Reading a series of nanobody variants against a bacterial FHA domain-containing protein

The target is a bacterial FHA domain-containing protein, or possibly one domain of it: MMELHILNKASGDTLGEFALGDSSELIIGRDESCDVRINARSISREHCVIEQVDGEMRIRDMDSRGGTYCDNERINEIRIEDGMEITVGPAVLRFLDSGL

The starting nanobody, numbered sequentially along its chain, is: QVQLQESGGGLVQAGGSLRLSCTTSGFDVQDYVLSWFRQAPGEEREFVGAISGDDGRTYYADSVKGRFTISRDNAKNTFYLQMNSLKTEDTAVYYCAAAFEFEWRGFPLLLYDYWGQGTQVTVSS

Folding the sequences together gives this model.
Amino acid sequence: MMELHILNKASGDTLGEFALGDSSELIIGRDESCDVRINARSISREHCVIEQVDGEMRIRDMDSRGGTYCDNERINEIRIEDGMEITVGPAVLRFLDSGL
Amino acid sequence: QVQLQESGGGLVQAGGSLRLSCTTSGFDVQDYVLSWFRQAPGEEREFVGAISGDDGRTYYADSVKGRFTISRDNAKNTFYLQMNSLKTEDTAVYYCAAAFEFEWRGFPLLLYDYWGQGTQVTVSS
């Protein structure tokens, strides 16, 4: 089972750990309607989305102003893998597969 | 490195005014909820007020409403507490703090990750 850990980029501290479950998508953004809301100016209202398609998990940038980053590179869409870290604004999204 | 440093504390007569500054480094002040707390000897740390990172909206404890004002200067990564009509009960160590505001499926978490070291404010009668 894939878990999402949300870290503060500046400190590296873990802010929360969440099971992703079977959800087909999770929207990340500043807007109150987002599944993961990060209330920061550098986050777009709808910033990026985690999608599950055919058993494959991907993260896709939703034309954000500040970008979605993996390994300091701005990405449009990337397959999520165990141990991957994605940076959006002041947050780091860490993906961990517990193997359960 | 993330740092917050208060300044501007001191001794002031009741009815007077004082302005505290919190200089920040290592993060963008617009990405955090920026807050002031205070702690008098033998008491628990008390919320004073906050300014939201995204829209600049301010919030105050009932005990300071109308007397204290929070503002920020984004270009200087600094935010302020203007204290007017000071009372002896305002005597405390004042701390600035920053919190990362996060919600998971509508469930809010506000965690104060960063704290200054404090500045003493003493209000004499």

Nothing here is measured in an experiment: structures and binding effects alike are computed predictions.

1. What happens when the nanobody takes D to F at position 31 in CDR1 and R to F at position 105 in CDR3? Computed binding drops sharply. In the starting design, D31 hydrogen-bonds to target S42 and the backbone of target R41 and S42, while R105 bonds to target S23. Phenylalanine side chains can make none of these bonds, which may explain the loss, but the variant cannot be placed reliably and the two effects are not separated.

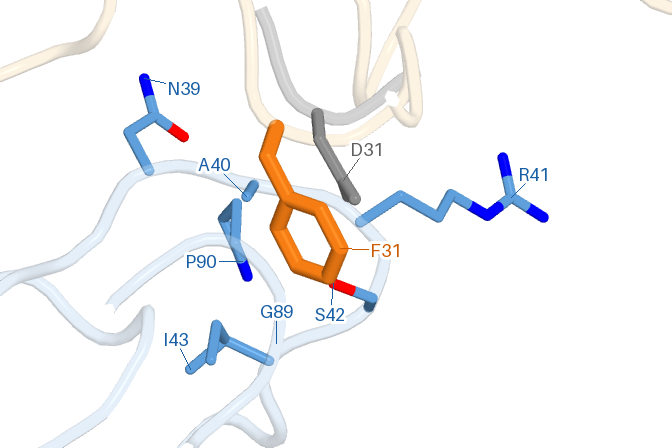
D to F at position 31, overlaid on the earlier pose, with the old side chain gray, the new one orange and target residues including R41, S42 and P90 blue. Throughout, dashed lines are the polar contacts of just the one model drawn; the description keeps to bonds found in a majority of the models.

2. How does the design fare with G to A at position 26 in CDR1 and D to T at position 54 in CDR2? The pair is predicted to be harmless, with no gain, and is not kept. Position 26 only grazes target A10 either way. T54 gains a hydrogen bond to target N39 and rests against target N39 and A40, so added contacts need not mean a better result.

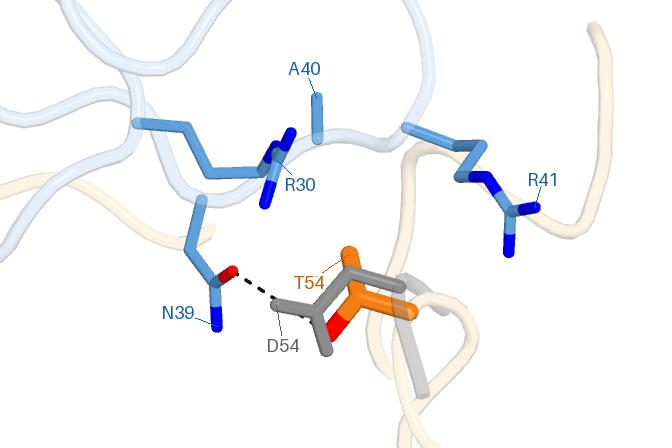
D to T at position 54, with target R30, N39, A40 and R41.

3. What about two mutations in CDR1, D to P at position 31 and Y to F at position 32? They are predicted to weaken binding greatly. Proline removes the carboxylate and constrains the loop, while phenylalanine lacks the hydroxyl with which Y32 can bond to target N8. Either could matter, and the variant's position on the target is too uncertain to show new contacts.

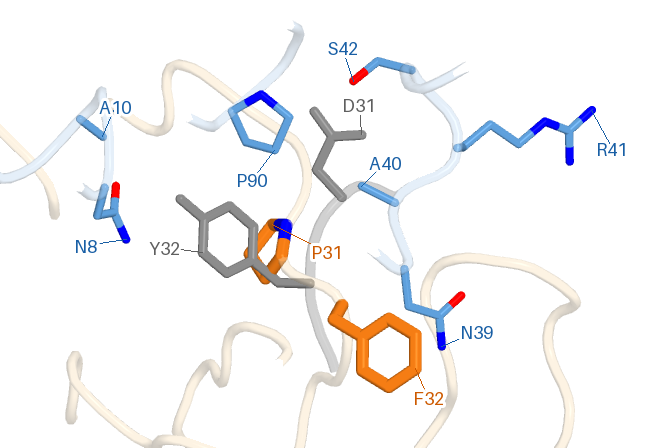
D to P at position 31 and Y to F at position 32, overlaid on the earlier pose near target N8, R41 and S42.

4. What follows from D to K at position 31 with E to R at position 103 in CDR3? The variant scores far below the running best, still the starting design. E103 forms a salt bridge with target R37, which an arginine would be expected to repel, and lysine cannot accept hydrogen bonds as D31 does. These remain chemical inferences, since no dependable binding arrangement emerges.

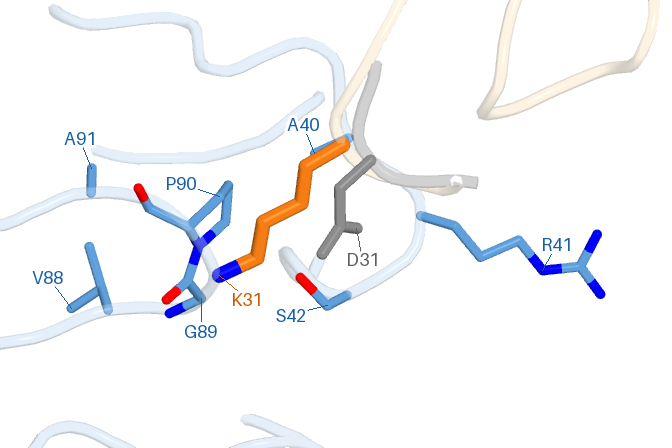
D to K at position 31, overlaid on the earlier pose near target R41, S42 and P90.

5. Does G to D at position 53 in CDR2 make a difference? It is predicted to be harmful. G53 hardly reaches target R41, and D53 only brushes target N39, A40 and R41, although binder Q30 gains a hydrogen bond to that arginine. The contacts do not explain the decline; a charge brought near the interface without a firm partner is one possibility.

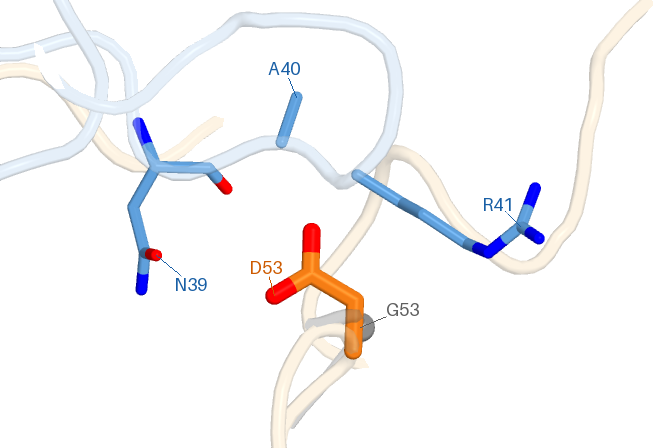
G to D at position 53, beside target N39, A40 and R41.

6. How do F to T at position 100 and E to F at position 101, both in CDR3, play out? The modelled interface deteriorates. F100 lies against a hydrophobic patch of target L15, I38, P90 and A91, while E101 bonds to target N39 through both backbone and side chain. Swapping the nonpolar and polar roles plausibly mismatches both sites, though the new contacts cannot be trusted.

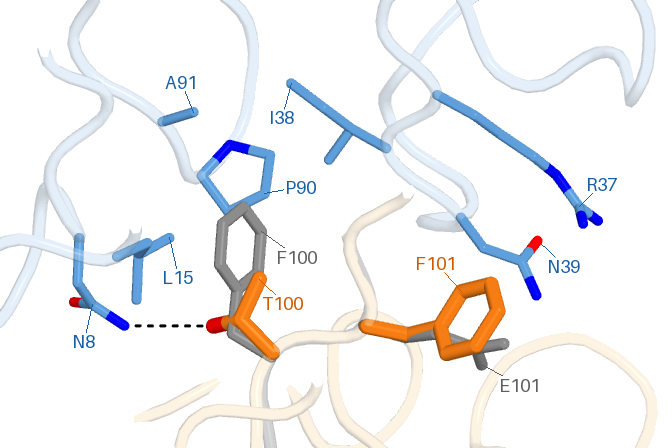
F to T at position 100 and E to F at position 101, with target L15, I38, N39 and P90.

7. What does D to G at position 31 do by itself? Computed binding falls steeply, and the nanobody has no reliable placement. Glycine has no side chain to bond to the target loop at R41 and S42 or to rest against target A40 and P90. This step isolates position 31, suggesting that losing the aspartate could account for much of the damage in steps 1, 3 and 4.

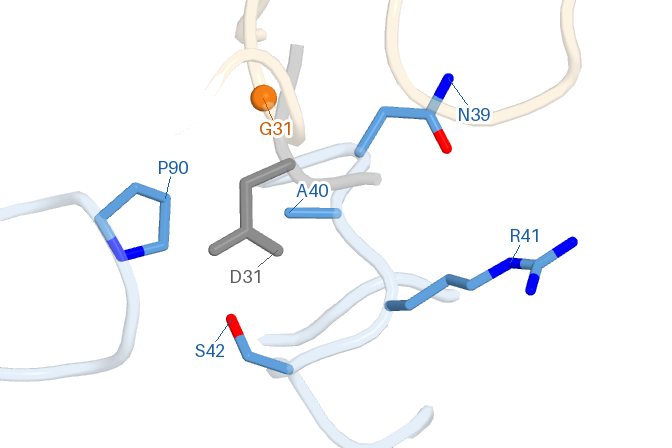
D to G at position 31, with target A40, R41, S42 and P90.

8. And D to T at position 31, combined with F to L at position 102 in CDR3? This variant scores below the running best. T31 loses the aspartate's hydrogen bonds and merely skims target N39. L102 keeps target I6 and reaches target I38, but gives up target F18 and V36. Binder Q30 and Y114 also lose bonds to the target backbone. Both mutations may contribute.

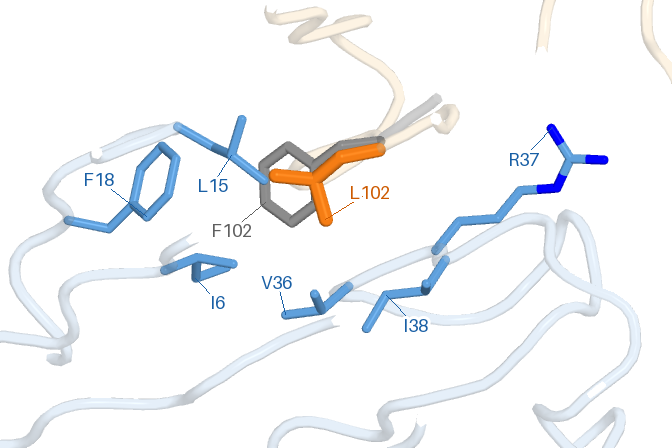
F to L at position 102, among target I6, F18, V36 and I38.

9. What comes of E to G at position 103 and W to F at position 104 in CDR3? Together they are predicted to weaken binding. G103 retains the backbone bond to target R37 but loses the salt bridge and packing there. F104 still meets target F18 and V36, with a smaller ring. Binder Q30 and D31 each lose a bond to the target backbone too, so the cost may extend to CDR1.

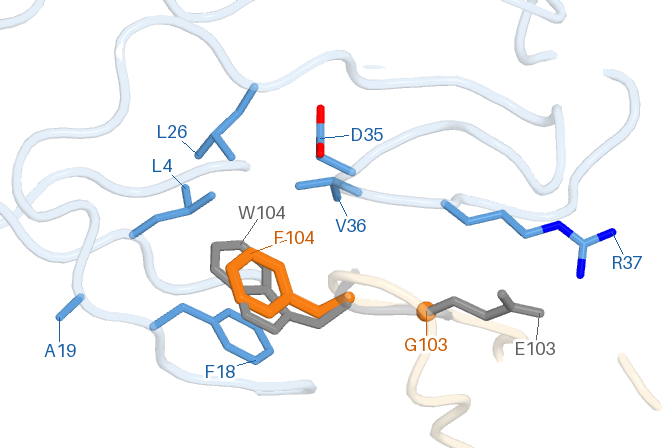
E to G at position 103 and W to F at position 104, with target F18, V36 and R37.

10. Where does F to T at position 102 leave the design? Computed binding goes down. F102 spans I6, F18 and V36 on the target's strands, whereas T102 reaches only I6 of these. Binder L109 picks up contact with target F18, but binder D113 loses its bond to target N8. This hydrophobic surface seems to need a large side chain, consistent with the leucine result in step 8.

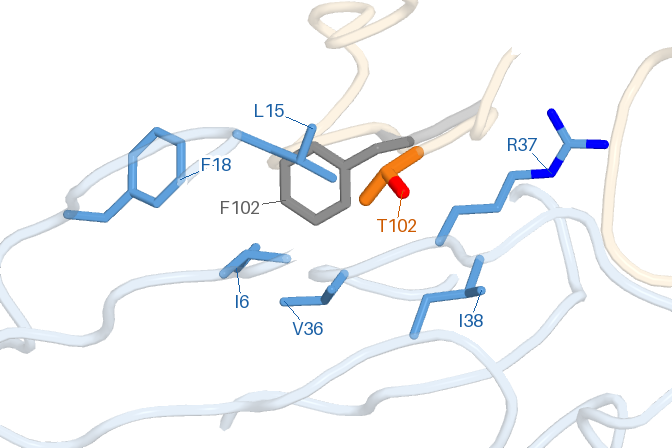
F to T at position 102, with target I6, F18 and V36.

11. What is the effect of F to L at position 100 with R to K at position 105? Computed binding goes up, and this variant becomes the running best. L100 still contacts target L15, I38 and P90, preserving the hydrophobic character that threonine lacks in step 6. K105 gives up the bond to target S23 but keeps the backbone pairing with target D35. No new contact explains the gain, and neither mutation can be credited alone.

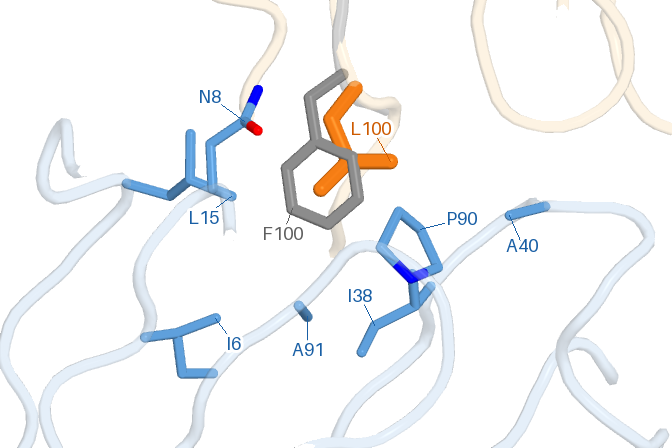
F to L at position 100, with target L15, I38, P90 and A91.

12. With L100 and K105 in place, does G to Y at position 26 matter? Computed binding is essentially unchanged, so glycine stays. Despite its size, tyrosine makes only glancing contact with target A10, as glycine and alanine do. This position appears to sit at the rim, where a side chain has little to engage.

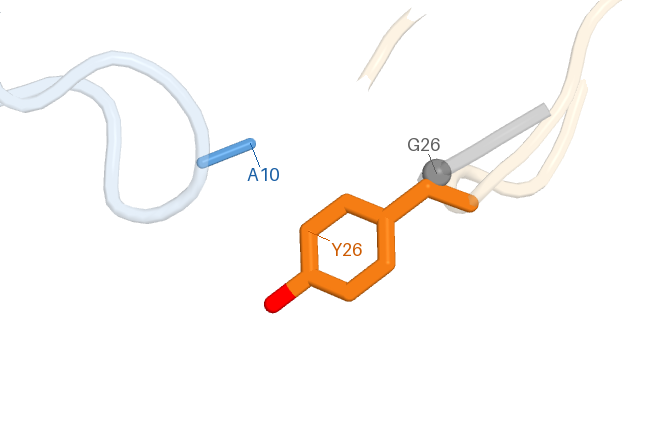
G to Y at position 26, near target A10.

13. How do D to T at position 54 and E to G at position 103 behave as a pair? They score about level with the running best and are not carried forward. In that design D54 forms a salt bridge with target R30, which T54 trades for a hydrogen bond to target N39 and contact with target A40. G103 again holds target R37 only through the backbone. Either the new contacts offset the losses, or these salt bridges contribute little.

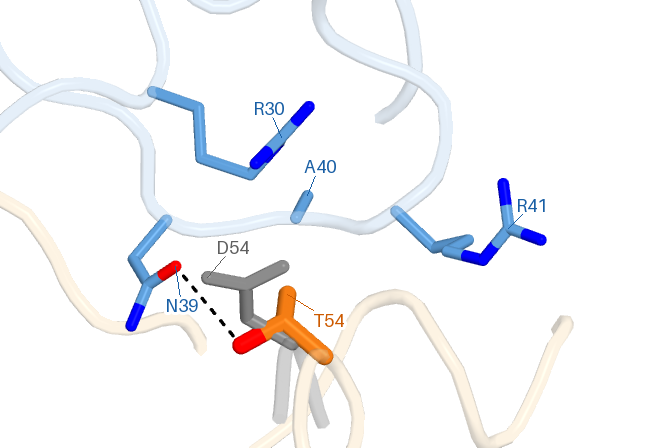
D to T at position 54, shown against target R30, N39 and A40.

14. What does D to V at position 113 in CDR3 bring? It is predicted to strengthen binding and joins the running best. D113 hydrogen-bonds to target N8, but also lies close to the negative charge of target D13. V113 sits against target N8 and carries no charge. Relief of repulsion, along with the new packing, probably outweighs the lost side-chain bond.

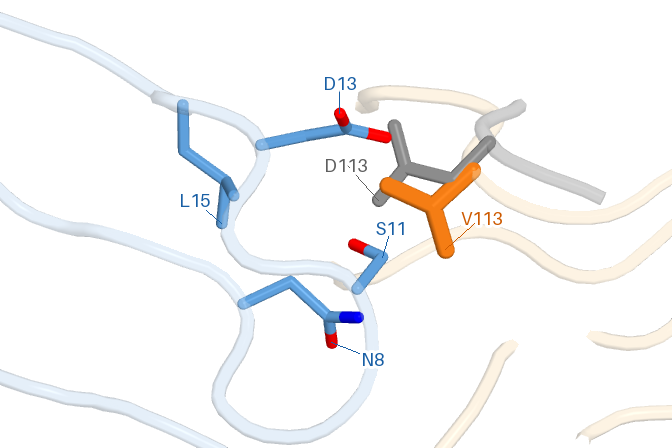
D to V at position 113, with target N8, D13 and L15.

15. What results from V to A at position 33 in CDR1 and G to S at position 53? The modelled interface improves, and both mutations are kept. Position 33 has no lasting contact with the target before or after, while S53 adds a hydrogen bond to the backbone of target N39. A small neutral hydroxyl may suit this spot better than the aspartate of step 5, though an indirect contribution from A33 cannot be excluded.

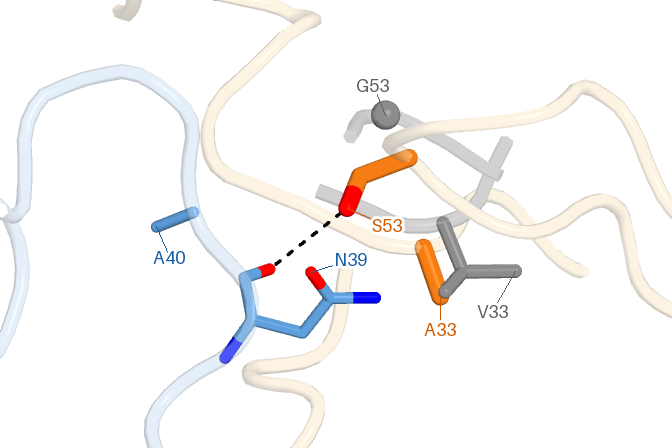
G to S at position 53 and V to A at position 33, with target N39 and A40.

16. How does the design respond to D to F at position 54 and L to Q at position 109 in CDR3? The pair is predicted to be harmful and is dropped. D54, here bonded to target N39, gives way to a ring lying against target R30 and R41. Q109 still touches target F18, but is more polar than leucine. Binder Y32 and S52 gain hydrogen bonds, while binder F102, W104 and L111 each lose a hydrophobic contact, so looser CDR3 packing may be responsible.

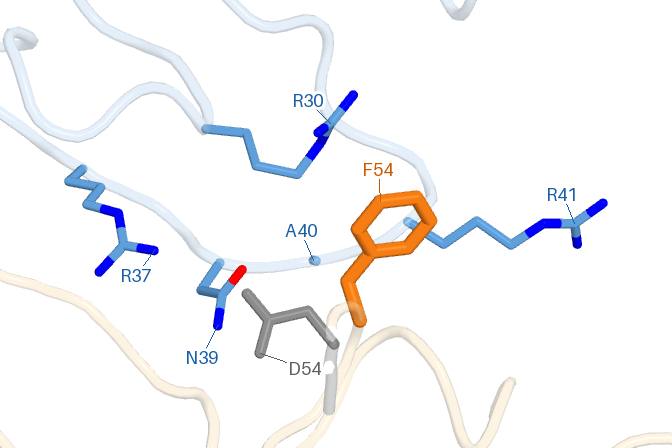
D to F at position 54, with target R30, N39 and R41.

The best design overall comes from step 15. It carries A33, S53, L100, K105 and V113, scores far above the start, and has a confidently predicted interface. Its sequence is: QVQLQESGGGLVQAGGSLRLSCTTSGFDVQDYALSWFRQAPGEEREFVGAISSDDGRTYYADSVKGRFTISRDNAKNTFYLQMNSLKTEDTAVYYCAAALEFEWKGFPLLLYVYWGQGTQVTVSS

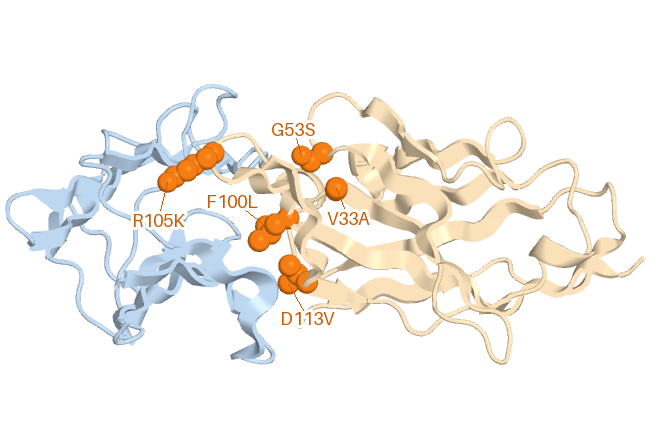
The whole final complex, with the target pale blue, the binder pale orange and the side chains that differ from the start as orange spheres.

What does this target want from a binder? The predictions favor a CDR3 whose backbone at positions 101, 103 and 105 pairs with target N39, R37 and D35. Between these, they favor large aromatics, F102 and W104, covering the hydrophobic surface around target F18 and V36, flanked by the binder's aliphatic L100, L109 and L111. Position 113 does better with neutral valine than with an acid near target D13.

Along the target loop from N39 to S42, the predictions favor polar partners: above all aspartate at binder position 31, supported by Q30, S53 and E101. Position 26 is tolerant, and position 54 accepts aspartate or threonine. They argue against replacing D31, shrinking F102 or placing aspartate at position 53. Less certainly, because the evidence comes from paired mutations, they also argue against shrinking W104, making position 100 or 109 polar, or setting a positive charge opposite target R37.